# Side-chain replacements in a minibinder against a DUF4440 protein

The target was a DUF4440 domain-containing protein from Rhodospirillales.

Target sequence: MNERLADLAIRECVGLHEFFLAWLRPHNGTKLDPARFDRAFDPGFRLVGPDGGVRDRAAIVGWLHDLKEGRGADFRMEVSDFRAVWQEGDAILLEYVETQYLQGKTTQRQSTALLKRASDAPAGMVWVHLQETWLQAAE

Starting binder: MSPSAAAKLKRLLRAIERGEPSERTPESLESVLFDIKNRTRNEAERERIREMMRKALRLLRKIIDGTAGESDFRELMSILLEVIRIVREFDRQ

Backbone model:
């Protein structure tokens, strides 16, 4: 079955965020391999966070290693409202909403991500750029 | 235009002092502390900042949950003030 680039990008987005959820919560003896996120980012990856801070690949990977099991068992993270807004060749611009529950607070952000096909990536897609913007928290 | 890390920390400190942390305060604190750790090149100092991060987040959790005592509040404020001092050293370079 041939899979559309948008479906691959959405699956990568969902899969990576499911891995982040497991990674940031207590592992309770489950073996989690950080190669899943170490290999997900293009060498030139940059993230513009919802606070406006720009972080490169090394900073984001370092953040994830530092926060291994760091957010507690009540942490939740979900992605939704996917929209493939542009694609050309092996590259796609994907919009989605990320909802987090962290330390008693719920937040949402609108994300715009540039992904491209990469045969050596864990799910066949690498993240090239991510821009995040705070949304009003859900009630 | 992004405010400086010191300005971000002062806003977070004031919000916590007022007993009014926003829904964004936990991630905002993580983010600023992480940025500061990444600017630190000395490994012993990086580990010290990492421990301050863990402690600050635990104390913030207690404040949000309503289980924090006076000493918890004072300890969190002490950590945040020390981090502001560290950020100002970086900004002088």

All structures and binding outcomes here were computed predictions, and none was measured in an experiment.

## P26V/E27H/F34Y/I64H

In the starting binder, the first parent, Pro26 lay against target Leu102, Gln103 and Lys105, and Glu27 paired with target Arg109 and touched Trp134. Binder Phe34 rested on target Arg55, Ala59 and Trp63, and binder Ile64 on target Gln103.

The mutant was predicted to lose much of its affinity. It had no reliable docked position, and no single replacement could be blamed.

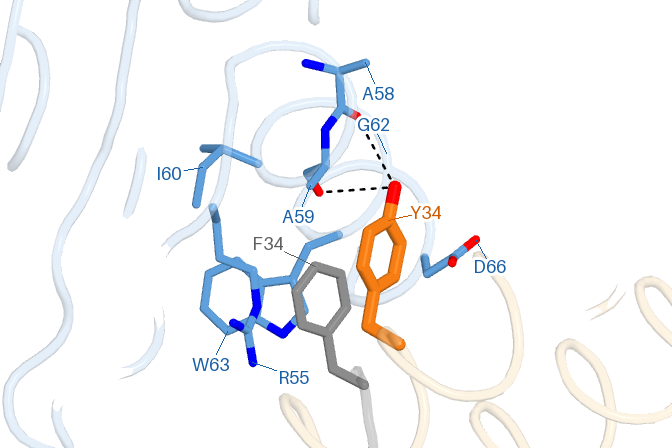
F34Y, with the old side chain gray, the new one orange and target residues, including Arg55, Ala59 and Trp63, blue. Throughout, dashed lines are the polar contacts of just the one model drawn; a bond that most other predictions lack is treated as absent in the text.

## E23M/R24Q/E27Q/R61S

Binder Glu23 touched target Lys105, Thr107 and Ala137, while binder Arg24 leaned on target Trp134. Binder Glu27 and Arg61 formed salt bridges with target Arg109 and Asp74, respectively.

With these replacements, the binder was expected to bind far less avidly. Its placement became uncertain, perhaps because neutral side chains could not sustain those bridges.

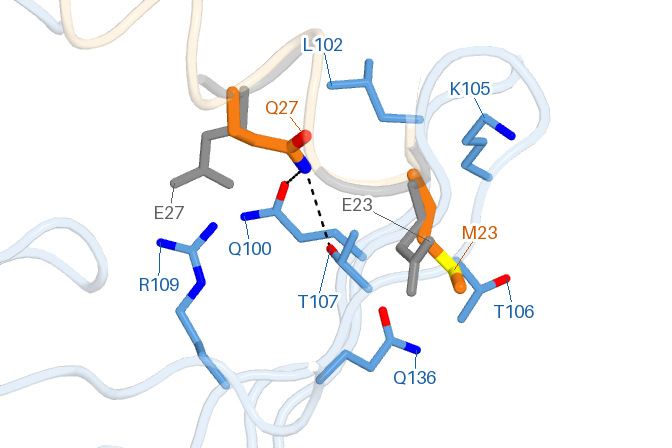
E27Q and E23M near target Lys105, Thr107 and Arg109.

## P26Y/N38Y

On the binder's second helix, Pro26 met target Leu102, Gln103 and Lys105, whereas Asn38 only grazed target Ala59.

I'd call this pair a heavy loser for predicted binding. No convincing complex emerged to show whether either bulky ring was responsible.

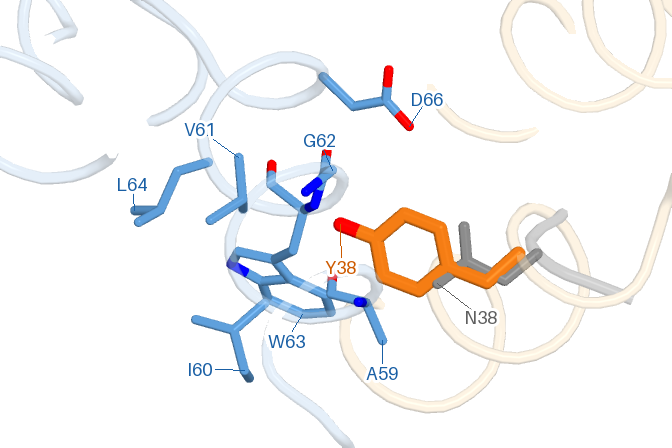
N38Y, laid onto the parent's pose, near target Ala59, Gly62 and Trp63.

## R24Q/N38Y

Binder Arg24 lay along target Trp134, and binder Asn38 sat at the fringe of target Ala59.

The prediction marked this mutant as strongly affinity-lowering, with no dependable binding mode. It shared N38Y with the previous mutant, but that replacement had not been tested alone.

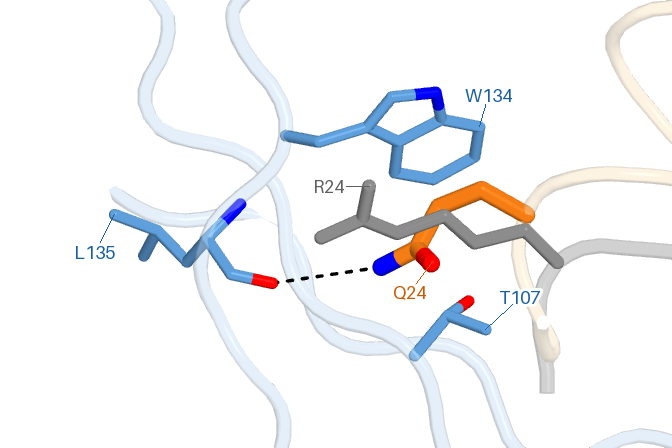
R24Q beside target Trp134 and Leu135.

## E27D

Binder Glu27 reached target Arg109 with its carboxylate and also lay against target Trp134.

The mutant was predicted to lose affinity sharply and could not be docked with confidence. Aspartate keeps the charge but is one methylene shorter, so reach probably mattered here.

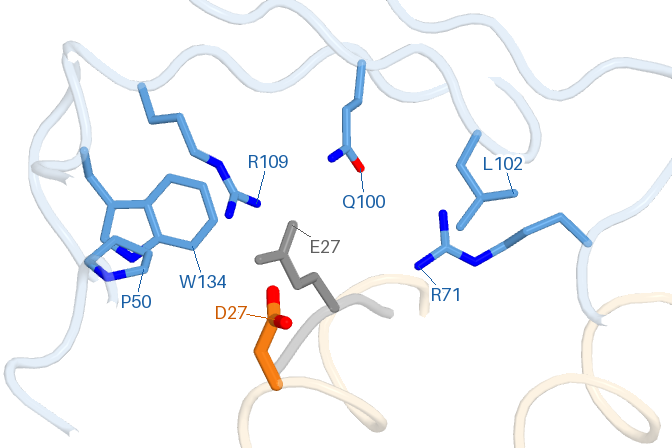
E27D near target Arg109 and Trp134.

## P26Q

Binder Pro26, early in the second helix, nestled against target Leu102, Gln103 and Lys105.

With P26Q, the binder was expected to bind much less avidly, and its position was unresolved. A flexible, polar glutamine may have substituted poorly for the compact ring in this parent.

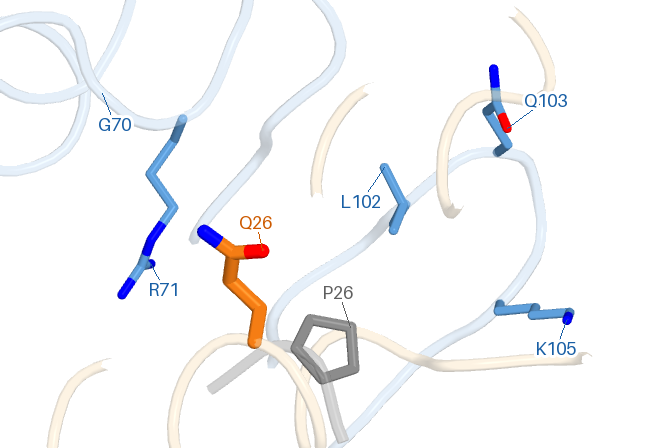
P26Q near target Leu102, Gln103 and Lys105.

## S2K/S31T/F34E/R54K

Binder Ser2 had no steady partner, Ser31 brushed target Asp51 and Arg55, and binder Arg54 skimmed target Asp66. Binder Phe34 made the substantial contact, covering target Arg55, Ala59 and Trp63.

I'd rate this set a major loss for modelled binding. No trustworthy arrangement was found. Putting a charge against a largely nonpolar patch made F34E a plausible cause, though it was not isolated.

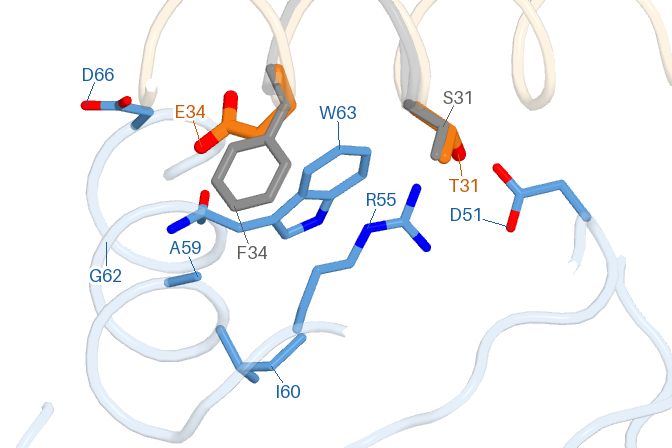
F34E and S31T, laid onto the parent's pose, near target Asp51, Arg55 and Trp63.

## E30Q

Binder Glu30, on the second helix, formed a salt bridge with Arg71 in a target loop.

The mutant was classed as severely affinity-lowering in the prediction and had no well-defined docking. Glutamine has nearly the shape of glutamate, which suggested that the negative charge was needed.

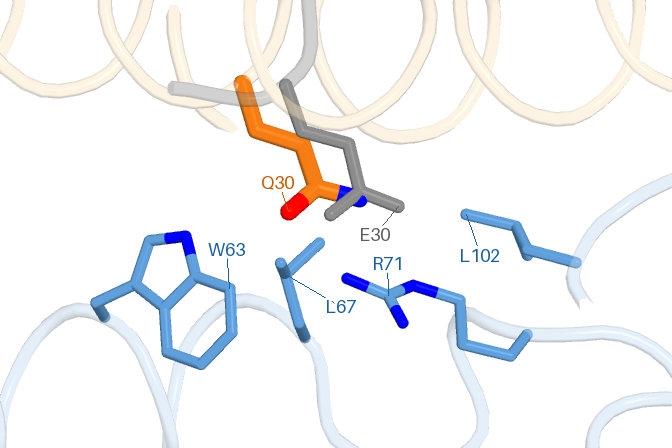
E30Q near target Arg71, Leu67 and Trp63.

## K8R/E23Q/R24Q/P26Y

Lys8, on the binder's first helix, scarcely reached target Asp51. Binder Glu23 touched target Lys105, Thr107 and Ala137, binder Arg24 met target Trp134, and binder Pro26 adjoined target Leu102, Gln103 and Lys105.

This mutant was predicted to gain affinity and became the parent.

The binder shifted on the target. Its Arg8 bridged to target Asp51 and touched Gly53, although it approached the like-charged target Arg55. Binder Gln24 stayed on target Trp134 and hydrogen-bonded to the backbone of Leu135. Binder Gln23 retained target Lys105 and Thr107, while binder Tyr26 only skimmed target Leu102 and Gln103.

Elsewhere, binder Phe34 left target Arg55 and Ala59 for Asp66. Binder Arg61 gained a hydrogen bond to target Gln103, and binder Pro21 lost its backbone bond to target Lys105. The new polar contacts may have driven the gain, but the credit belonged to the set. Both R24Q and P26Y had appeared in losing mutants, so context evidently mattered.

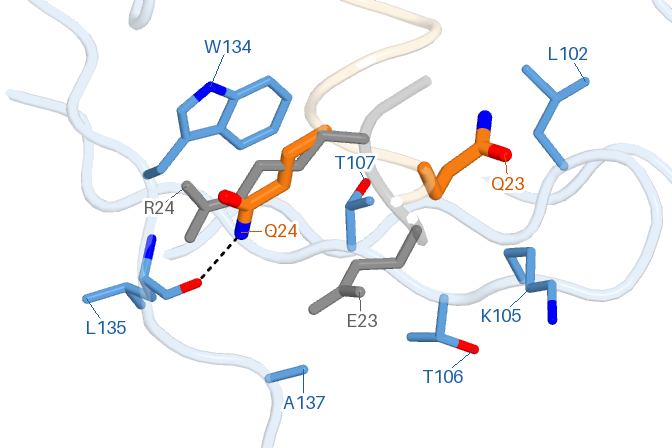
E23Q and R24Q near target Lys105, Thr107, Trp134 and Leu135.

## E30D

In the new parent, binder Glu30 still paired with target Arg71.

With E30D, the binder was expected to bind less avidly. Asp30 hardly reached the target arginine, and a new contact between binder Ser28 and target Asp51 did not compensate. Taken with E30Q, this implied a need for both charge and length.

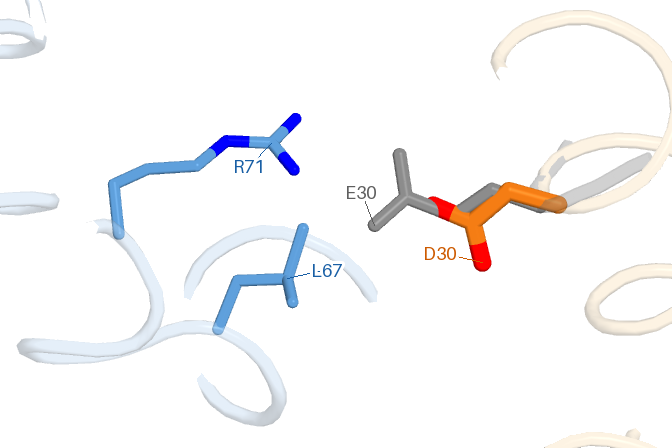
E30D near target Arg71 and Leu67.

## E30L/K37Q

Binder Glu30 and Lys37 made salt bridges with target Arg71 and Asp66, respectively.

I'd call the pair a serious setback for predicted binding. No credible complex formed, plausibly because both charges were gone. Since position 30 was already known to be sensitive, this said little about Lys37.

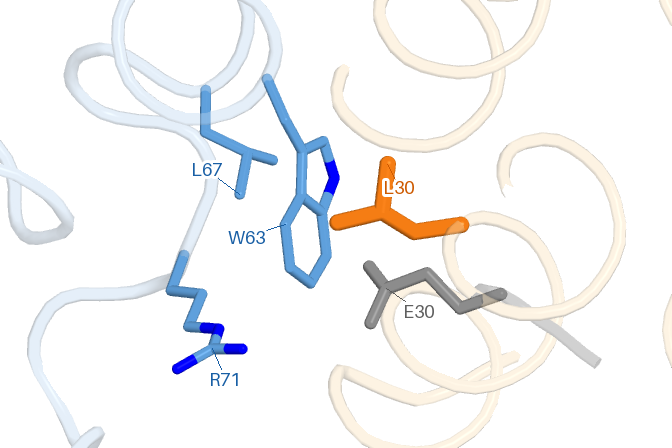
E30L near target Arg71, Leu67 and Trp63.

## F34W

Binder Phe34 now sat against Trp63, Asp66 and Leu67 on a target helix.

The prediction marked F34W as affinity-enhancing, and it was carried forward. Trp34 spread over target Ala59, Gly62 and Trp63 and hydrogen-bonded to target Asp66. Glycine leaves room on a helix surface, which the broad indole probably filled while offering an NH donor. The earlier tyrosine had come with other replacements in a different parent, so it was no fair comparison.

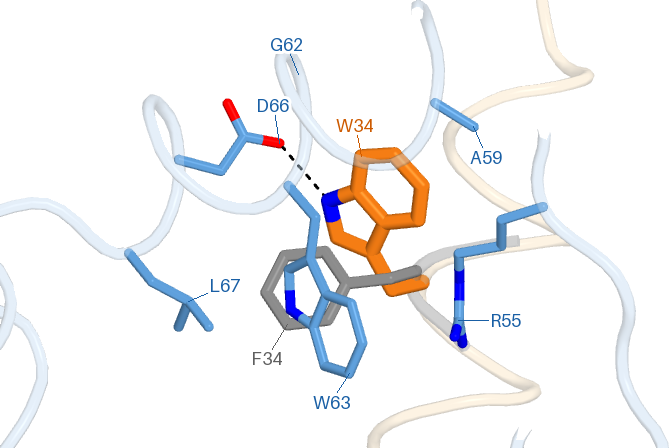
F34W near target Ala59, Gly62, Trp63 and Asp66.

## E20Q/D35E

Glu20, in a binder loop, had no lasting target contact, while binder Asp35 paired with target Arg55.

The mutant was predicted to keep about the parent's affinity and was not adopted. Gln20 remained free, and Glu35 lost the bridge and merely brushed target Gly53. Binder Arg8 added contact with target Asp51, so the lost bridge was perhaps offset, or simply dispensable.

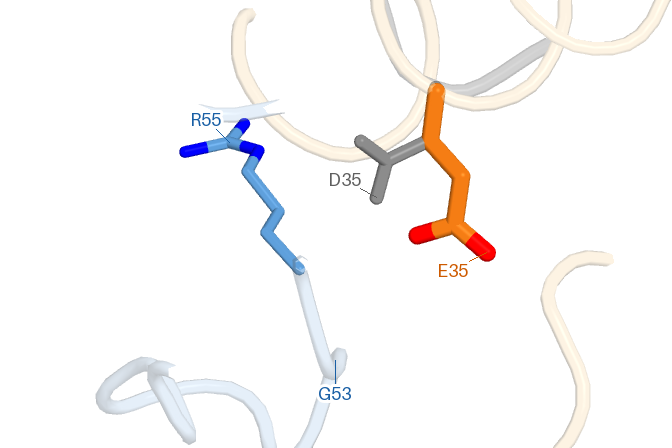
D35E near target Gly53 and Arg55.

## R61S/R74Q

Arg61, on the binder's third helix, lay against target Gln103 and hydrogen-bonded to it. Arg74, on its fourth helix, had no regular partner.

With this pair, the binder was expected to bind much as before, and the parent stayed. Binder Ser61 made only glancing contact with target Gln103, and binder Gln74 made no steady contact. Binder Tyr26 settled against target Gln103, possibly making up for the arginine.

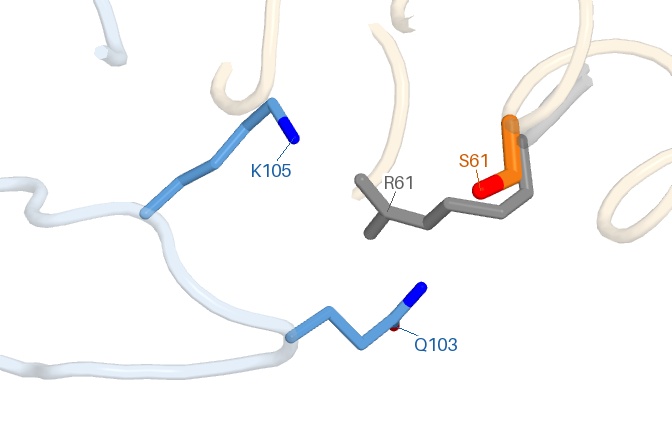
R61S near target Gln103 and Lys105.

## R8H/E27D/D35Y/R61L

Binder Arg8, Glu27 and Asp35 formed salt bridges with target Asp51, Arg109 and Arg55, respectively. Binder Arg61 hydrogen-bonded to target Gln103.

I'd count this mutant a heavy loser for computed binding. It had no settled position on the target. E27D alone had been very damaging in the starting binder and might have sufficed here, although the other replacements also removed polar partners.

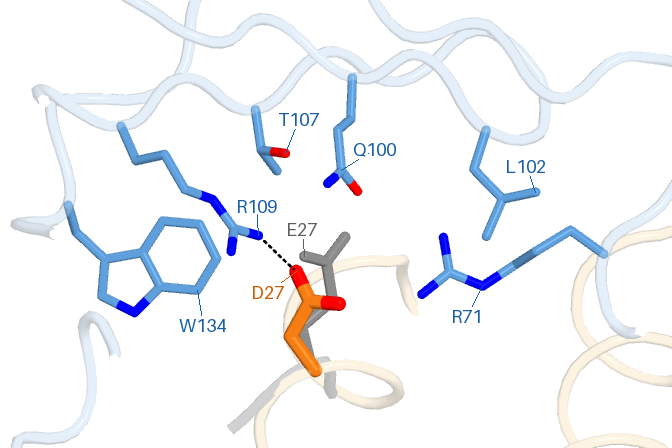
E27D near target Leu102, Arg109 and Trp134.

## S2A/P3A/E30M/I64V

Near the binder's N-terminus, Ser2 grazed target Gly52 and Val54, and Pro3 rested on target Gly52. Binder Glu30 held target Arg71, and binder Ile64 just reached target Lys105.

The mutant was classed as strongly affinity-lowering in the prediction, and its docking was unreliable. E30M was the likeliest cause, since methionine offers length without charge, but the other replacements could not be cleared.

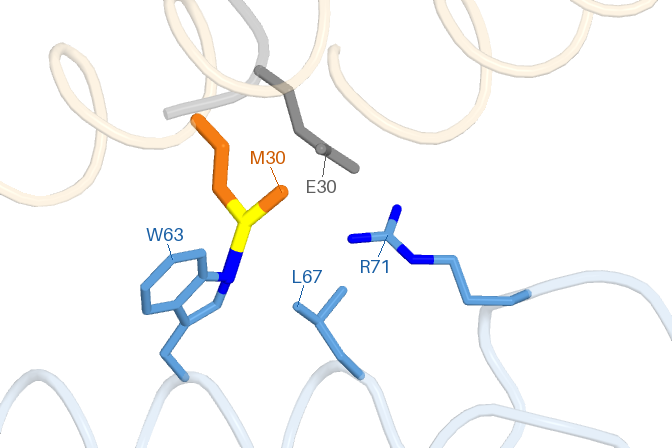
E30M near target Arg71, Leu67 and Trp63.

## S28N/N38Y

On the binder's second helix, Ser28 touched target Asp51, and Asn38 made marginal contact with target Ala59.

The mutant was predicted to gain affinity and became the parent. Binder Asn28 kept target Asp51 and extended to target Trp134, forming a hydrogen bond with it. Binder Tyr38 lay over target Ala58 and Ala59, whose small side chains probably left room for a ring. Either replacement could have supplied the gain. N38Y had appeared in losing mutants of the starting binder, so the shifted pose may have suited it better.

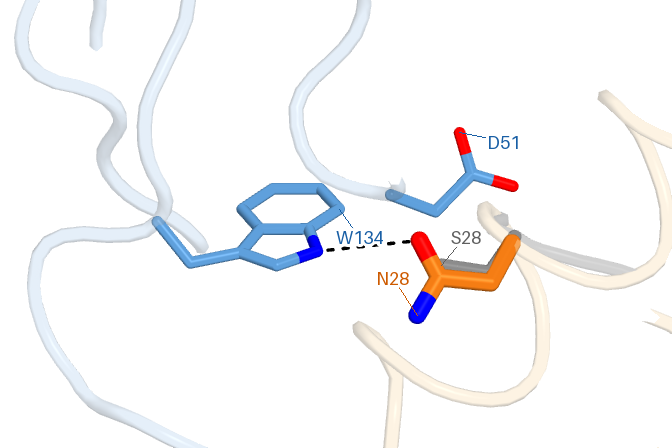
S28N beside target Asp51 and Trp134.

## I64V

Ile64, on the binder's third helix, only brushed target Lys105.

With I64V, the binder was expected to bind about as avidly as the parent, which was retained. Val64 made the same faint contact, and binder Glu27 added one with target Leu102. Losing a methyl group at this edge apparently mattered little.

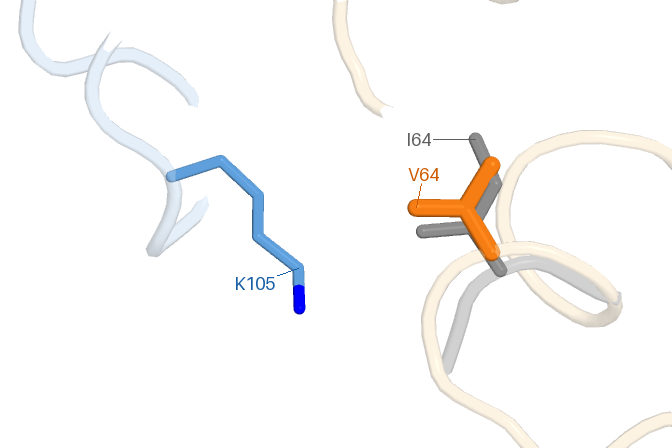
I64V near target Lys105.

## What the target wants from a binder

The best design carried K8R/E23Q/R24Q/P26Y/S28N/F34W/N38Y. It had a confidently modelled interface and was predicted to bind far better than the starting binder.

Final binder: MSPSAAARLKRLLRAIERGEPSQQTYENLESVLWDIKYRTRNEAERERIREMMRKALRLLRKIIDGTAGESDFRELMSILLEVIRIVREFDRQ

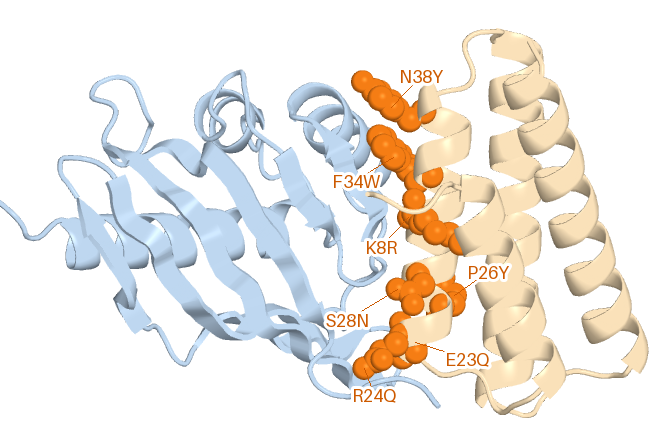
The final complex, with the target pale blue, the binder pale orange and side chains that differ from the start as orange spheres.

The predictions favored an interface carried by the binder's second helix. The clearest requirements were glutamates at 27 and 30, long enough to reach target Arg109 and Arg71. Tryptophan was preferred to phenylalanine at 34. In the final complex it covered target Gly62 and Trp63, though its hydrogen bond to Asp66 was no longer evident.

Other preferences rested on combined replacements. Binder Arg8 paired with target Asp51, and binder Tyr38 covered target Ala58 and Ala59. Neutral amides suited binder positions 23, 24 and 28. Gln23 met target Lys105 and Thr107, while Gln24 and Asn28 flanked target Trp134, with Gln24 now bonding to the backbone of target Gln136.

Binder Ser31 and Asp35 engaged target Arg55, and binder Lys37 paired with target Asp66, but none was shown to be essential. Positions 35, 61 and 64 tolerated some change.

The predictions argued against shortening either key glutamate, removing the charge at 30 and, less certainly, neutralizing 27 or putting an acid at 34. They also discouraged replacing Pro26 on its own, since tyrosine there was favored only together with K8R/E23Q/R24Q.